# Fitting a helical minibinder to an ABM domain-containing protein

How do you grip a surface that mixes oily side chains with exposed backbone groups and charges? Covering nonpolar atoms is generally favorable, but a polar group stripped of its water needs a new partner. This site on an ABM domain-containing protein from Actinomycetes poses that problem to a 75-residue minibinder.

Target sequence: MSAEASKGEVVVVTRFKVDPANIEELKAKHDSLVSALRPVASGPREAELGRVDDQTWAVVWRWDTAEQLRTAQQNAQSIPEVAAAFALISDVSGEAVEVAQRV

Starting binder: SSSSEGEEILKSLLERAYLAAKKFVEMFGKPTEEVIEEFLKEAKRQFERVARQLGMEELVEEMVESLRSILERLQ

Predicted starting complex, target first:
Amino acid sequence: MSAEASKGEVVVVTRFKVDPANIEELKAKHDSLVSALRPVASGPREAELGRVDDQTWAVVWRWDTAEQLRTAQQNAQSIPEVAAAFALISDVSGEAVEVAQRV
Amino acid sequence: SSSSEGEEILKSLLERAYLAAKKFVEMFGKPTEEVIEEFLKEAKRQFERVARQLGMEELVEEMVESLRSILERLQ
């Protein structure tokens, strides 16, 4: 069964460095952050934290609409869980990807 | 000497925290006071962990005060 991408769906991929000793704490902070965002922005729908190498990790967050992502970004400055996660990471870079096809 | 190496490690740690805070402001704008305090709380935990491993815990409060001062100027 094939599926087509929902109109307006966005995936945000954020890469960063993290001390390997902090990985379990990062997982906990990521869980808390996603939980804090969902009531505010109605998303992300799915959130994954994955490893690129020992010190480079990434989060992949799927948003049903760009509007929900925008709401999350506009509220991040007032959400303590965002700061808690940022305190553990460095060299942060990310990009928003508009989904054109899902197979 | 291990003391000089330890001081460089802590300076690097403080600089990374500053760069993380700067990136936060770049991405999201000026944080609220509650968000600043949460950032400082978590940064302090990292400073304490590393400073303890180095036997240099006495420097942690100075590091936190330096970071707070920088964050206040970013607002």
């Amino acid at each position: 069964m094939s599926a087509e991408a929902s109109k307006g769906e966005v995936v945000v991929v954020t890469r960063f460095k993290v001390d390997p000793a902090n990985i379990e704490e990062l997982k906990a902070k990521h869980d808390s952050l996603v939980s804090a965002l969902r009531p505010v922005a109605s998303g992300p729908r799915e959130a994954e934290l994955g490893r690129v190498d020992d010190q480079t990790w990434a989060v992949v967050w799927r948003w049903d609409t760009a509007e929900q992502l925008r709401t999350a970004q506009q509220n991040a400055q007032s959400i303590p869980e965002v700061a808690a996660a940022f305190a553990l990471i460095s060299d942060v870079s990310g990009e928003a990807v508009e989904v054109a096809q899902r197979v | 000497s291990s003391s000089s190496e330890g001081e460089e490690i802590l300076k690097s740690l403080l600089e990374r925290a500053y760069l993380a805070a700067k990136k936060f402001v770049e991405m999201f704008g000026k944080p609220t006071e509650e968000v600043i305090e949460e950032f400082l709380k978590e940064a302090k935990r990292q400073f304490e962990r590393v400073a303890r491993q180095l036997g240099m815990e006495e420097l942690v409060e100075e590091m936190v005060e330096s970071l707070r001062s920088i964050l206040e100027r970013l607002q």

All structures and binding outcomes here are computed rather than measured.

At the start, the binder's Phe24 and Phe28 in helix 1 and Phe39 in helix 2 gather around the target's Phe86. The loop between those helices meets target Gln77, and helix 2 runs on past target Glu25 and Lys29. Each mutant is made from the running best, initially the starting binder.

## Alanine 20 to serine, threonine 32 to glutamate, arginine 45 to lysine

Problem: How does this mutant compare with the running best in predicted affinity?

Solution: It outperforms the start and becomes the running best, with all three mutations carried forward. In helix 1, Ala20 only grazes target Phe86 and Ile89, whereas Ser20 hydrogen-bonds to their backbone. In the loop, Glu32 keeps threonine's backbone bond to target Gln77 and its contact with Ser78. In helix 2, Lys45 gives up arginine's salt bridge to target Glu25.

Elsewhere, binder Phe28 and Lys30 gain backbone bonds to target Gln77, and binder Arg16 meets target Ser90. The added hydrogen bonds plausibly explain the gain, though no single mutation can be credited.

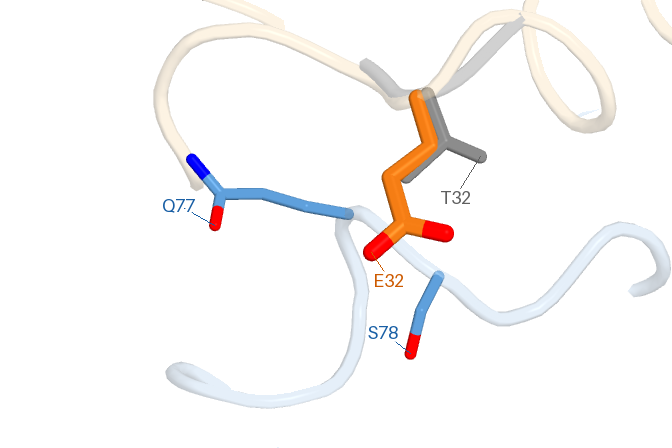
Threonine 32 to glutamate, with the old side chain gray, the new one orange, and target Gln77 and Ser78 blue. In every panel, a dashed line is a polar contact in that particular model; the text goes by what most predictions agree on, which may be fewer bonds.

## Phenylalanine 24 to valine, glutamate 34 to tyrosine, arginine 49 to histidine

Problem: Is this mutant predicted to bind worse than the running best?

Solution: Yes, far worse, and it finds no reliable placement. In the running best, Phe24 lies against target Gln77, Val82 and Phe86. In helix 2, Glu34 skims target Pro80, while Arg49 bonds to target Asn22 and Glu25. Valine may be too short to fill the ring's place, but the other mutations could share the blame.

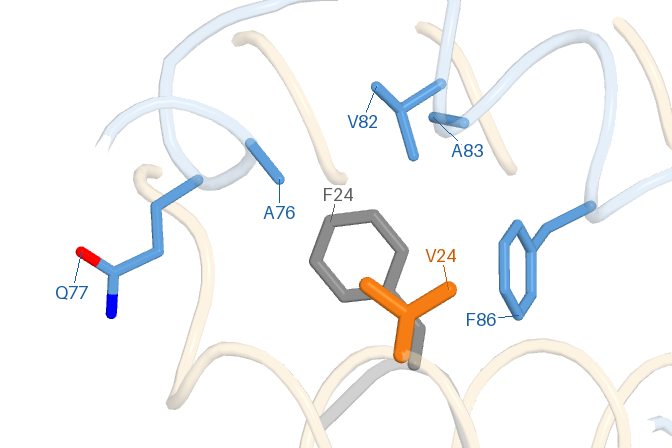
Phenylalanine 24 to valine, overlaid on the earlier pose near target Gln77, Val82 and Phe86.

## Serine 20 to glutamate, phenylalanine 24 to serine, glutamine 46 to glycine

Problem: Would this mutant be preferred over the running best for engaging the target?

Solution: No, the running best is predicted to bind far better. The mutant's position is uncertain, so we can only consider what is removed: Ser20's hydroxyl, Phe24's nonpolar ring, and the helix 2 side chain of Gln46, which hydrogen-bonds to target Asn22 and Glu25 and touches Leu88.

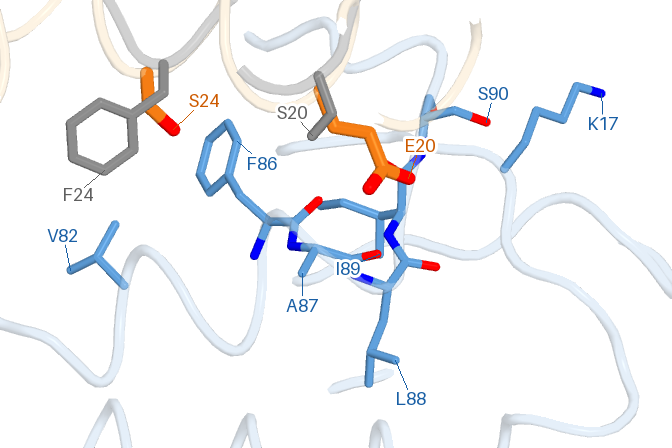
Phenylalanine 24 to serine and serine 20 to glutamate, overlaid on the earlier pose near target Val82, Phe86 and Ile89.

## Serine 20 to aspartate, glutamate 42 to methionine, alanine 43 to glycine

Problem: What would you expect these mutations to do to binding strength?

Solution: They are predicted to weaken it greatly. Asp20 loses serine's bonds to the target backbone, perhaps because a carboxylate cannot donate a hydrogen bond. In helix 2, Met42 touches target Ala84 and Ala87 but forfeits the salt bridge to Lys29. Gly43 loses a faint contact with target Ala87 and may loosen its own helix.

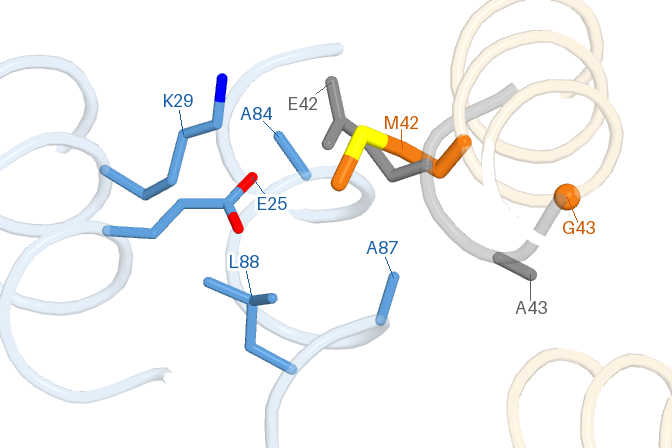
Glutamate 42 to methionine and alanine 43 to glycine, beside target Lys29, Ala84 and Ala87.

## Lysine 23 to asparagine, phenylalanine 24 to histidine, glutamate 42 to histidine

Problem: How does this mutant's predicted affinity compare with that of the running best?

Solution: It falls far short. In helix 1, Asn23 gains a bond to the backbone of target Val92 but loses lysine's contact with Phe86. His24 sits against target Val82, Ala83 and Phe86, a nonpolar patch that probably suits its polar ring poorly. His42 lacks the salt bridge to target Lys29.

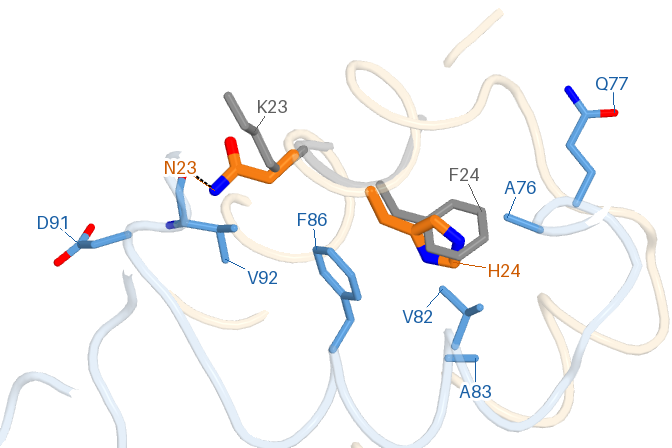
Phenylalanine 24 to histidine and lysine 23 to asparagine, beside target Val82, Phe86 and Val92.

## Phenylalanine 24 to serine, valine 35 to isoleucine

Problem: Is this mutant a worse binder than the running best?

Solution: Yes, it is predicted to be far worse, with no dependable bound structure. Serine is small and polar, so it probably leaves target Val82 and Phe86 poorly covered. Val35, in helix 2, already fits against target Ser78, Ile79 and Pro80; whether isoleucine's extra carbon crowds them is unresolved.

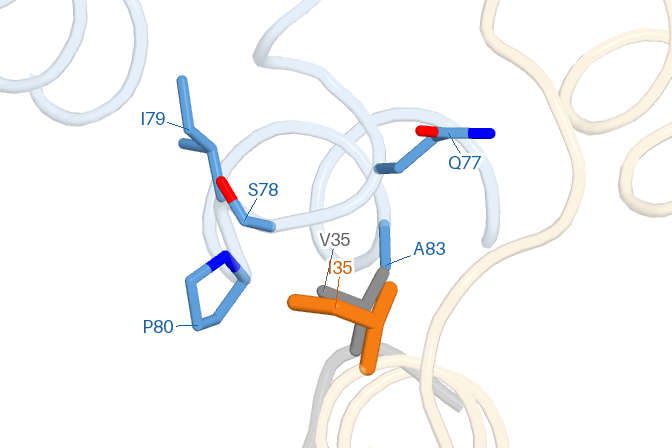
Valine 35 to isoleucine, overlaid on the earlier pose near target Ser78, Ile79 and Pro80.

## Phenylalanine 39 to leucine, arginine 49 to tyrosine

Problem: Would you choose this mutant over the running best to engage the target?

Solution: No, its modelled binding is far weaker. Phe39 spans target Ala83, Phe86 and Ala87, while Leu39 reaches only Ala83. Tyr49 makes no lasting contact in place of arginine's polar bonds, and binder Ser20 loses both bonds to the target backbone. Being hydrophobic may not suffice at position 39 without the ring's breadth.

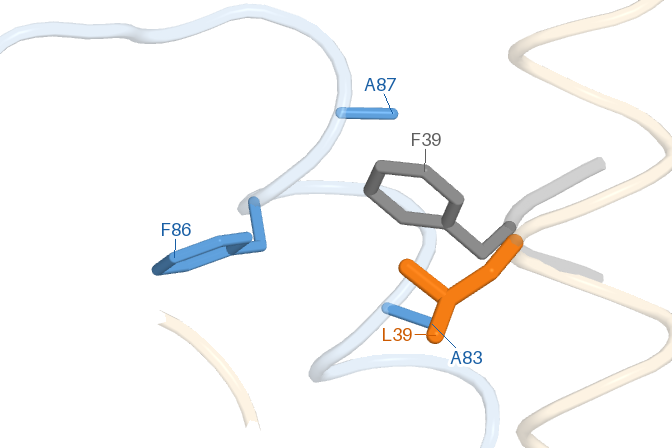
Phenylalanine 39 to leucine, beside target Ala83, Phe86 and Ala87.

## Phenylalanine 39 to methionine, glutamate 42 to arginine

Problem: What, if anything, should these mutations do to binding?

Solution: They are expected to weaken it sharply, and no trustworthy complex emerges. Methionine lacks the flat face that Phe39 offers the target. Arg42 reverses the charge that pairs with target Lys29, which could turn attraction into repulsion.

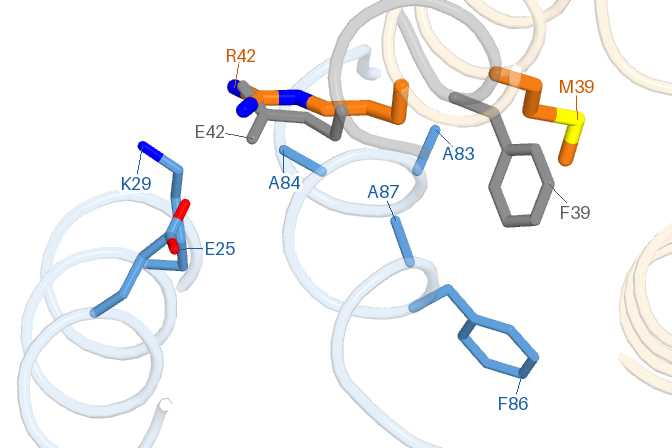
Glutamate 42 to arginine and phenylalanine 39 to methionine, with target Glu25, Lys29 and Phe86.

## Phenylalanine 24 to tyrosine, glutamate 38 to arginine

Problem: Where does this mutant stand against the running best in predicted affinity?

Solution: It matches it closely and is not carried forward. Tyr24 still covers target Val82 and Phe86 and adds a hydrogen bond to the backbone of Ala76, although binder Lys23 slips off Phe86. In helix 2, Arg38 rests on target Pro80 and Ala84 just as glutamate does, suggesting that reach matters more than charge there.

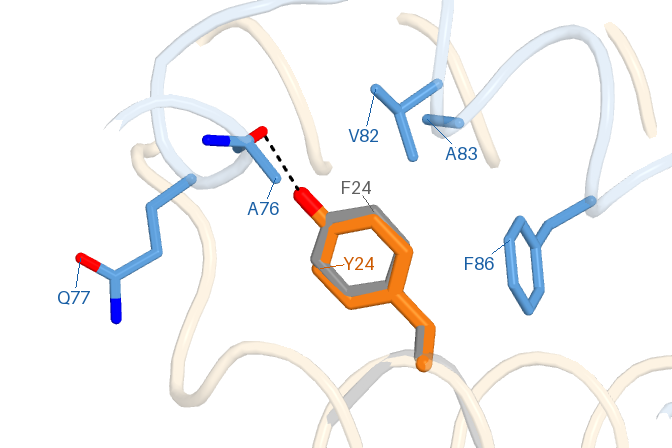
Phenylalanine 24 to tyrosine, beside target Ala76, Val82 and Phe86.

## Phenylalanine 24 to tryptophan, phenylalanine 28 to alanine, glutamine 46 to tyrosine

Problem: Is predicted binding worse for this mutant than for the running best?

Solution: Yes, far worse. Trp24 covers target Val82, Ala83 and Phe86, but Ala28 keeps only its backbone bond, losing the ring's contacts with target Gln73, Ala76, Val82 and Phe86. Tyr46 trades glutamine's partners for a hydrogen bond to target Asp19. More bulk at one position apparently does not make up for these losses.

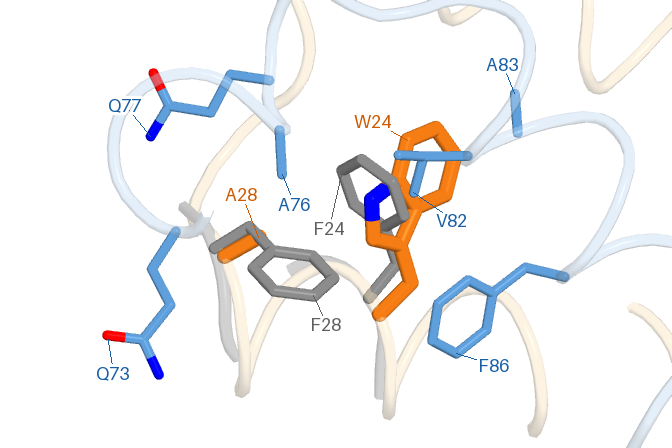
Phenylalanine 24 to tryptophan and phenylalanine 28 to alanine, beside target Gln73, Val82 and Phe86.

## Glutamate 34 to isoleucine, glutamate 42 to tyrosine

Problem: Would this mutant be favored over the running best?

Solution: No, the running best is predicted to bind better. Ile34 settles on target Pro80, but binder Val35 loses that same contact. Tyr42 lies against target Lys29 and Ala84 without pairing charges, so the missing salt bridge is a plausible cost.

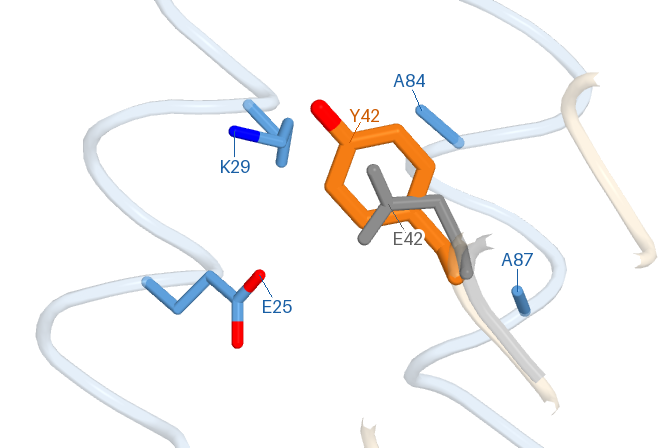
Glutamate 42 to tyrosine, beside target Glu25, Lys29 and Ala84.

## Proline 31 to glutamine, phenylalanine 39 to serine

Problem: What effect on binding would you expect here?

Solution: The prediction is a large loss, with no well-defined docking. Pro31 hardly meets target Gln77, though its rigidity may help shape the binder's loop. Ser39 is probably too small and polar to replace a ring spread over target Ala83, Phe86 and Ala87.

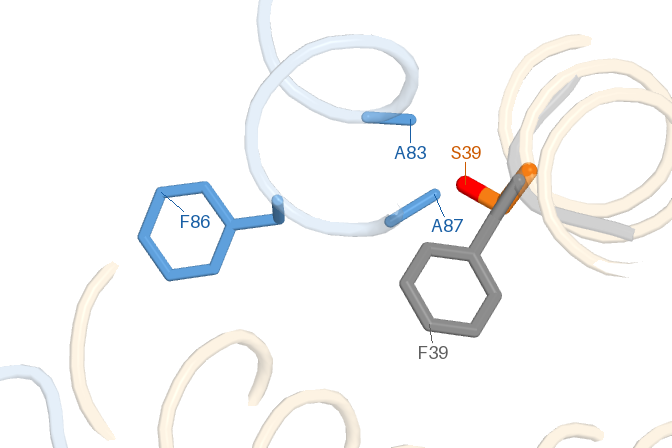
Phenylalanine 39 to serine, overlaid on the earlier pose near target Ala83, Phe86 and Ala87.

## Lysine 30 to asparagine, glutamate 38 to leucine

Problem: How does this mutant compare with the running best in computed affinity?

Solution: It falls short. In the loop, Asn30 loses the backbone bond that Lys30 makes to target Gln77, a hint that a side chain can influence backbone placement. Leu38 keeps target Pro80 but no longer reaches Ala84. Either loss could matter.

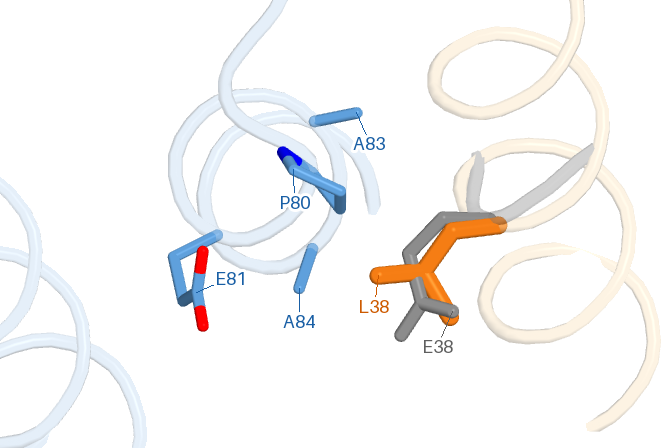
Glutamate 38 to leucine, beside target Pro80 and Ala84.

## Arginine 16 to alanine, phenylalanine 39 to isoleucine, arginine 49 to glutamate

Problem: Should this mutant bind worse than the running best?

Solution: Yes, it is computed to be far worse, and its placement is unreliable. Ala16 removes a helix 1 side chain that touches target Ser90. Branched isoleucine may copy Phe39's flat surface poorly, and Glu49 puts a negative charge where arginine pairs with target Glu25.

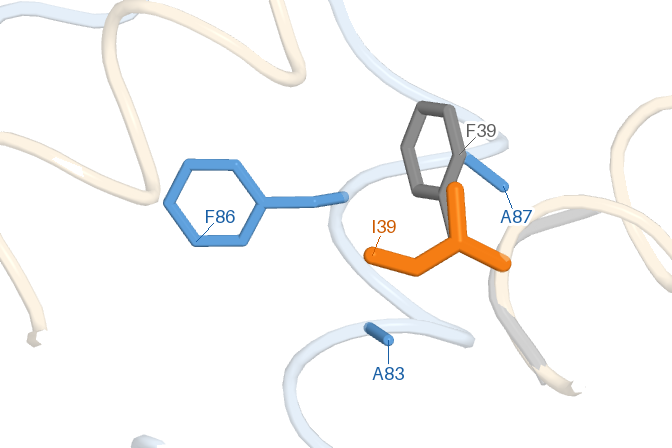
Phenylalanine 39 to isoleucine, overlaid on the earlier pose near target Ala83, Phe86 and Ala87.

## Phenylalanine 24 to methionine, glutamate 34 to histidine

Problem: Would this mutant be preferred over the running best for engaging the target?

Solution: Yes, it is predicted to bind better, and both mutations enter the running best. Met24 keeps target Val82 and Phe86 and exchanges Gln77 for Ala83; its long, flexible, nonpolar chain may adapt well to this patch. His34 rests on target Ser78 and Pro80, where glutamate only skims Pro80. Either mutation, or both, may supply the gain.

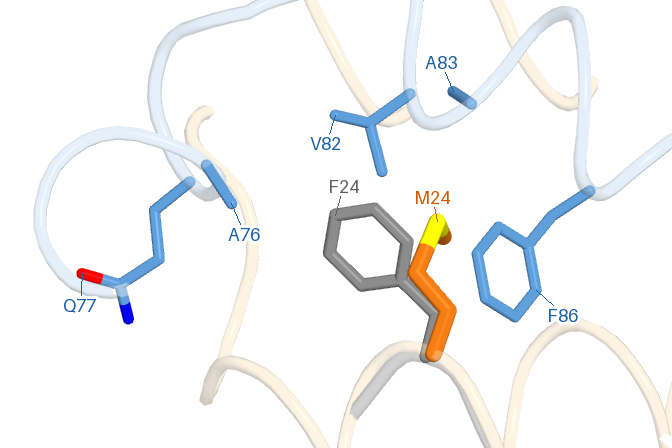
Phenylalanine 24 to methionine, beside target Val82, Ala83 and Phe86.

## Arginine 16 to lysine, lysine 30 to proline, glutamine 46 to valine

Problem: What, if anything, would you expect these mutations to do to binding strength?

Solution: Probably nothing: predicted binding is about the same, and the running best stays. Lys16 firms up a now faint contact with target Ser90, and Pro30 preserves the backbone bond to target Gln77. Val46 loses the hydrogen bond to target Asn22 and only brushes Leu88. These changes may be minor or may cancel.

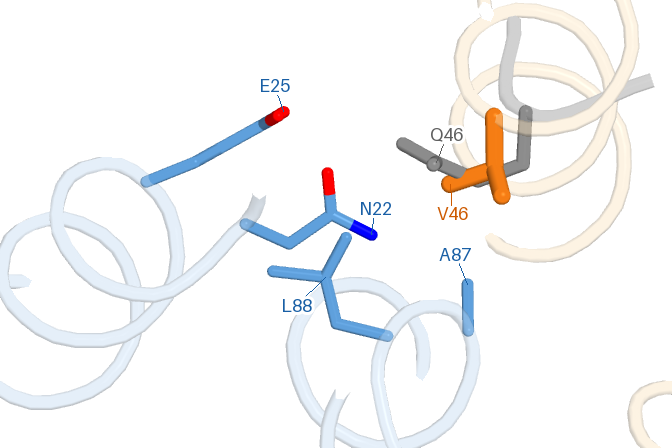
Glutamine 46 to valine, beside target Asn22, Ala87 and Leu88.

## Glycine 29 to asparagine, glutamate 32 to leucine

Problem: How does this mutant's predicted affinity compare with that of the running best?

Solution: It falls far short. In the loop, Asn29 loses glycine's light touch on target Gln77, and Leu32 loses both the backbone bond to Gln77 and the contact with target Ser78. Binder Lys30 and Val35 find new contacts, but Phe28 loses its backbone bond, His34 leaves target Pro80, and Val35 leaves target Ile79. The loop seems to shift, perhaps because it relies on glycine's flexibility.

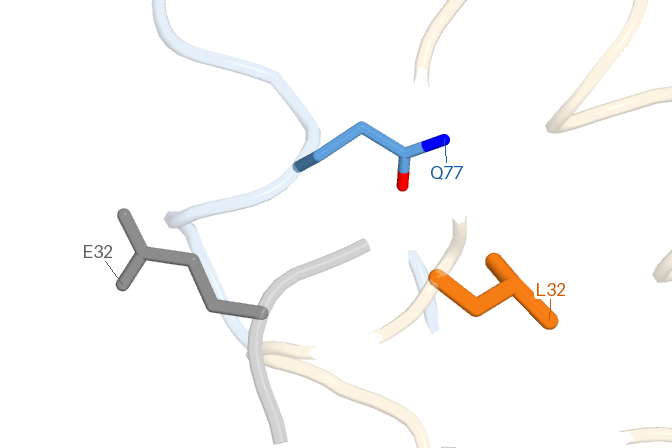
Glutamate 32 to leucine beside target Gln77, with the old binder overlaid on the new pose.

## What this target wants from a binder

The overall best design carries alanine 20 to serine, phenylalanine 24 to methionine, threonine 32 to glutamate, glutamate 34 to histidine and arginine 45 to lysine. It is predicted to bind far better than the start, with a confidently modelled interface.

Final binder: SSSSEGEEILKSLLERAYLSAKKMVEMFGKPEEHVIEEFLKEAKKQFERVARQLGMEELVEEMVESLRSILERLQ

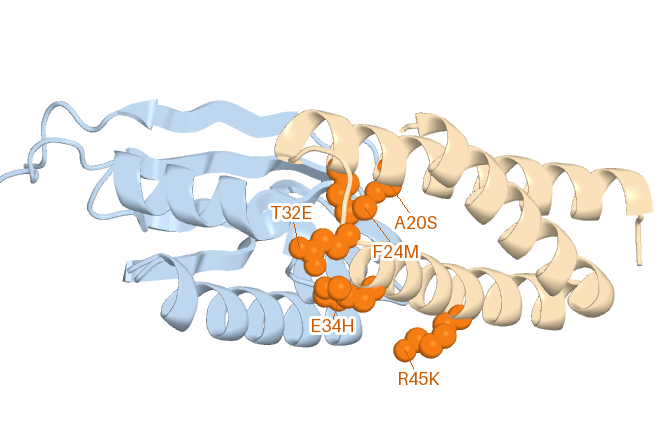
The final complex, with the target pale blue, the binder pale orange, and side chains that differ from the start as orange spheres.

Because every mutant combines mutations, lessons about single positions are inferences. The predictions favor a nonpolar cluster around target Val82, Ala83 and Phe86, built from binder Met24, Met27, Phe28 and Phe39. Position 24 accepts methionine, phenylalanine or tyrosine, whereas every mutant lacking Phe28 or Phe39 fares far worse.

Around that cluster, they favor a small hydrogen-bond donor at binder position 20, a loop whose backbone bonds to target Gln77, binder His34 and Val35 against target Pro80, and binder Glu42 paired with target Lys29. On the binder, they argue against small side chains or histidine at 24, acids at 20, loss of the negative charge at 42, and loop mutations that break the backbone bonds to the target.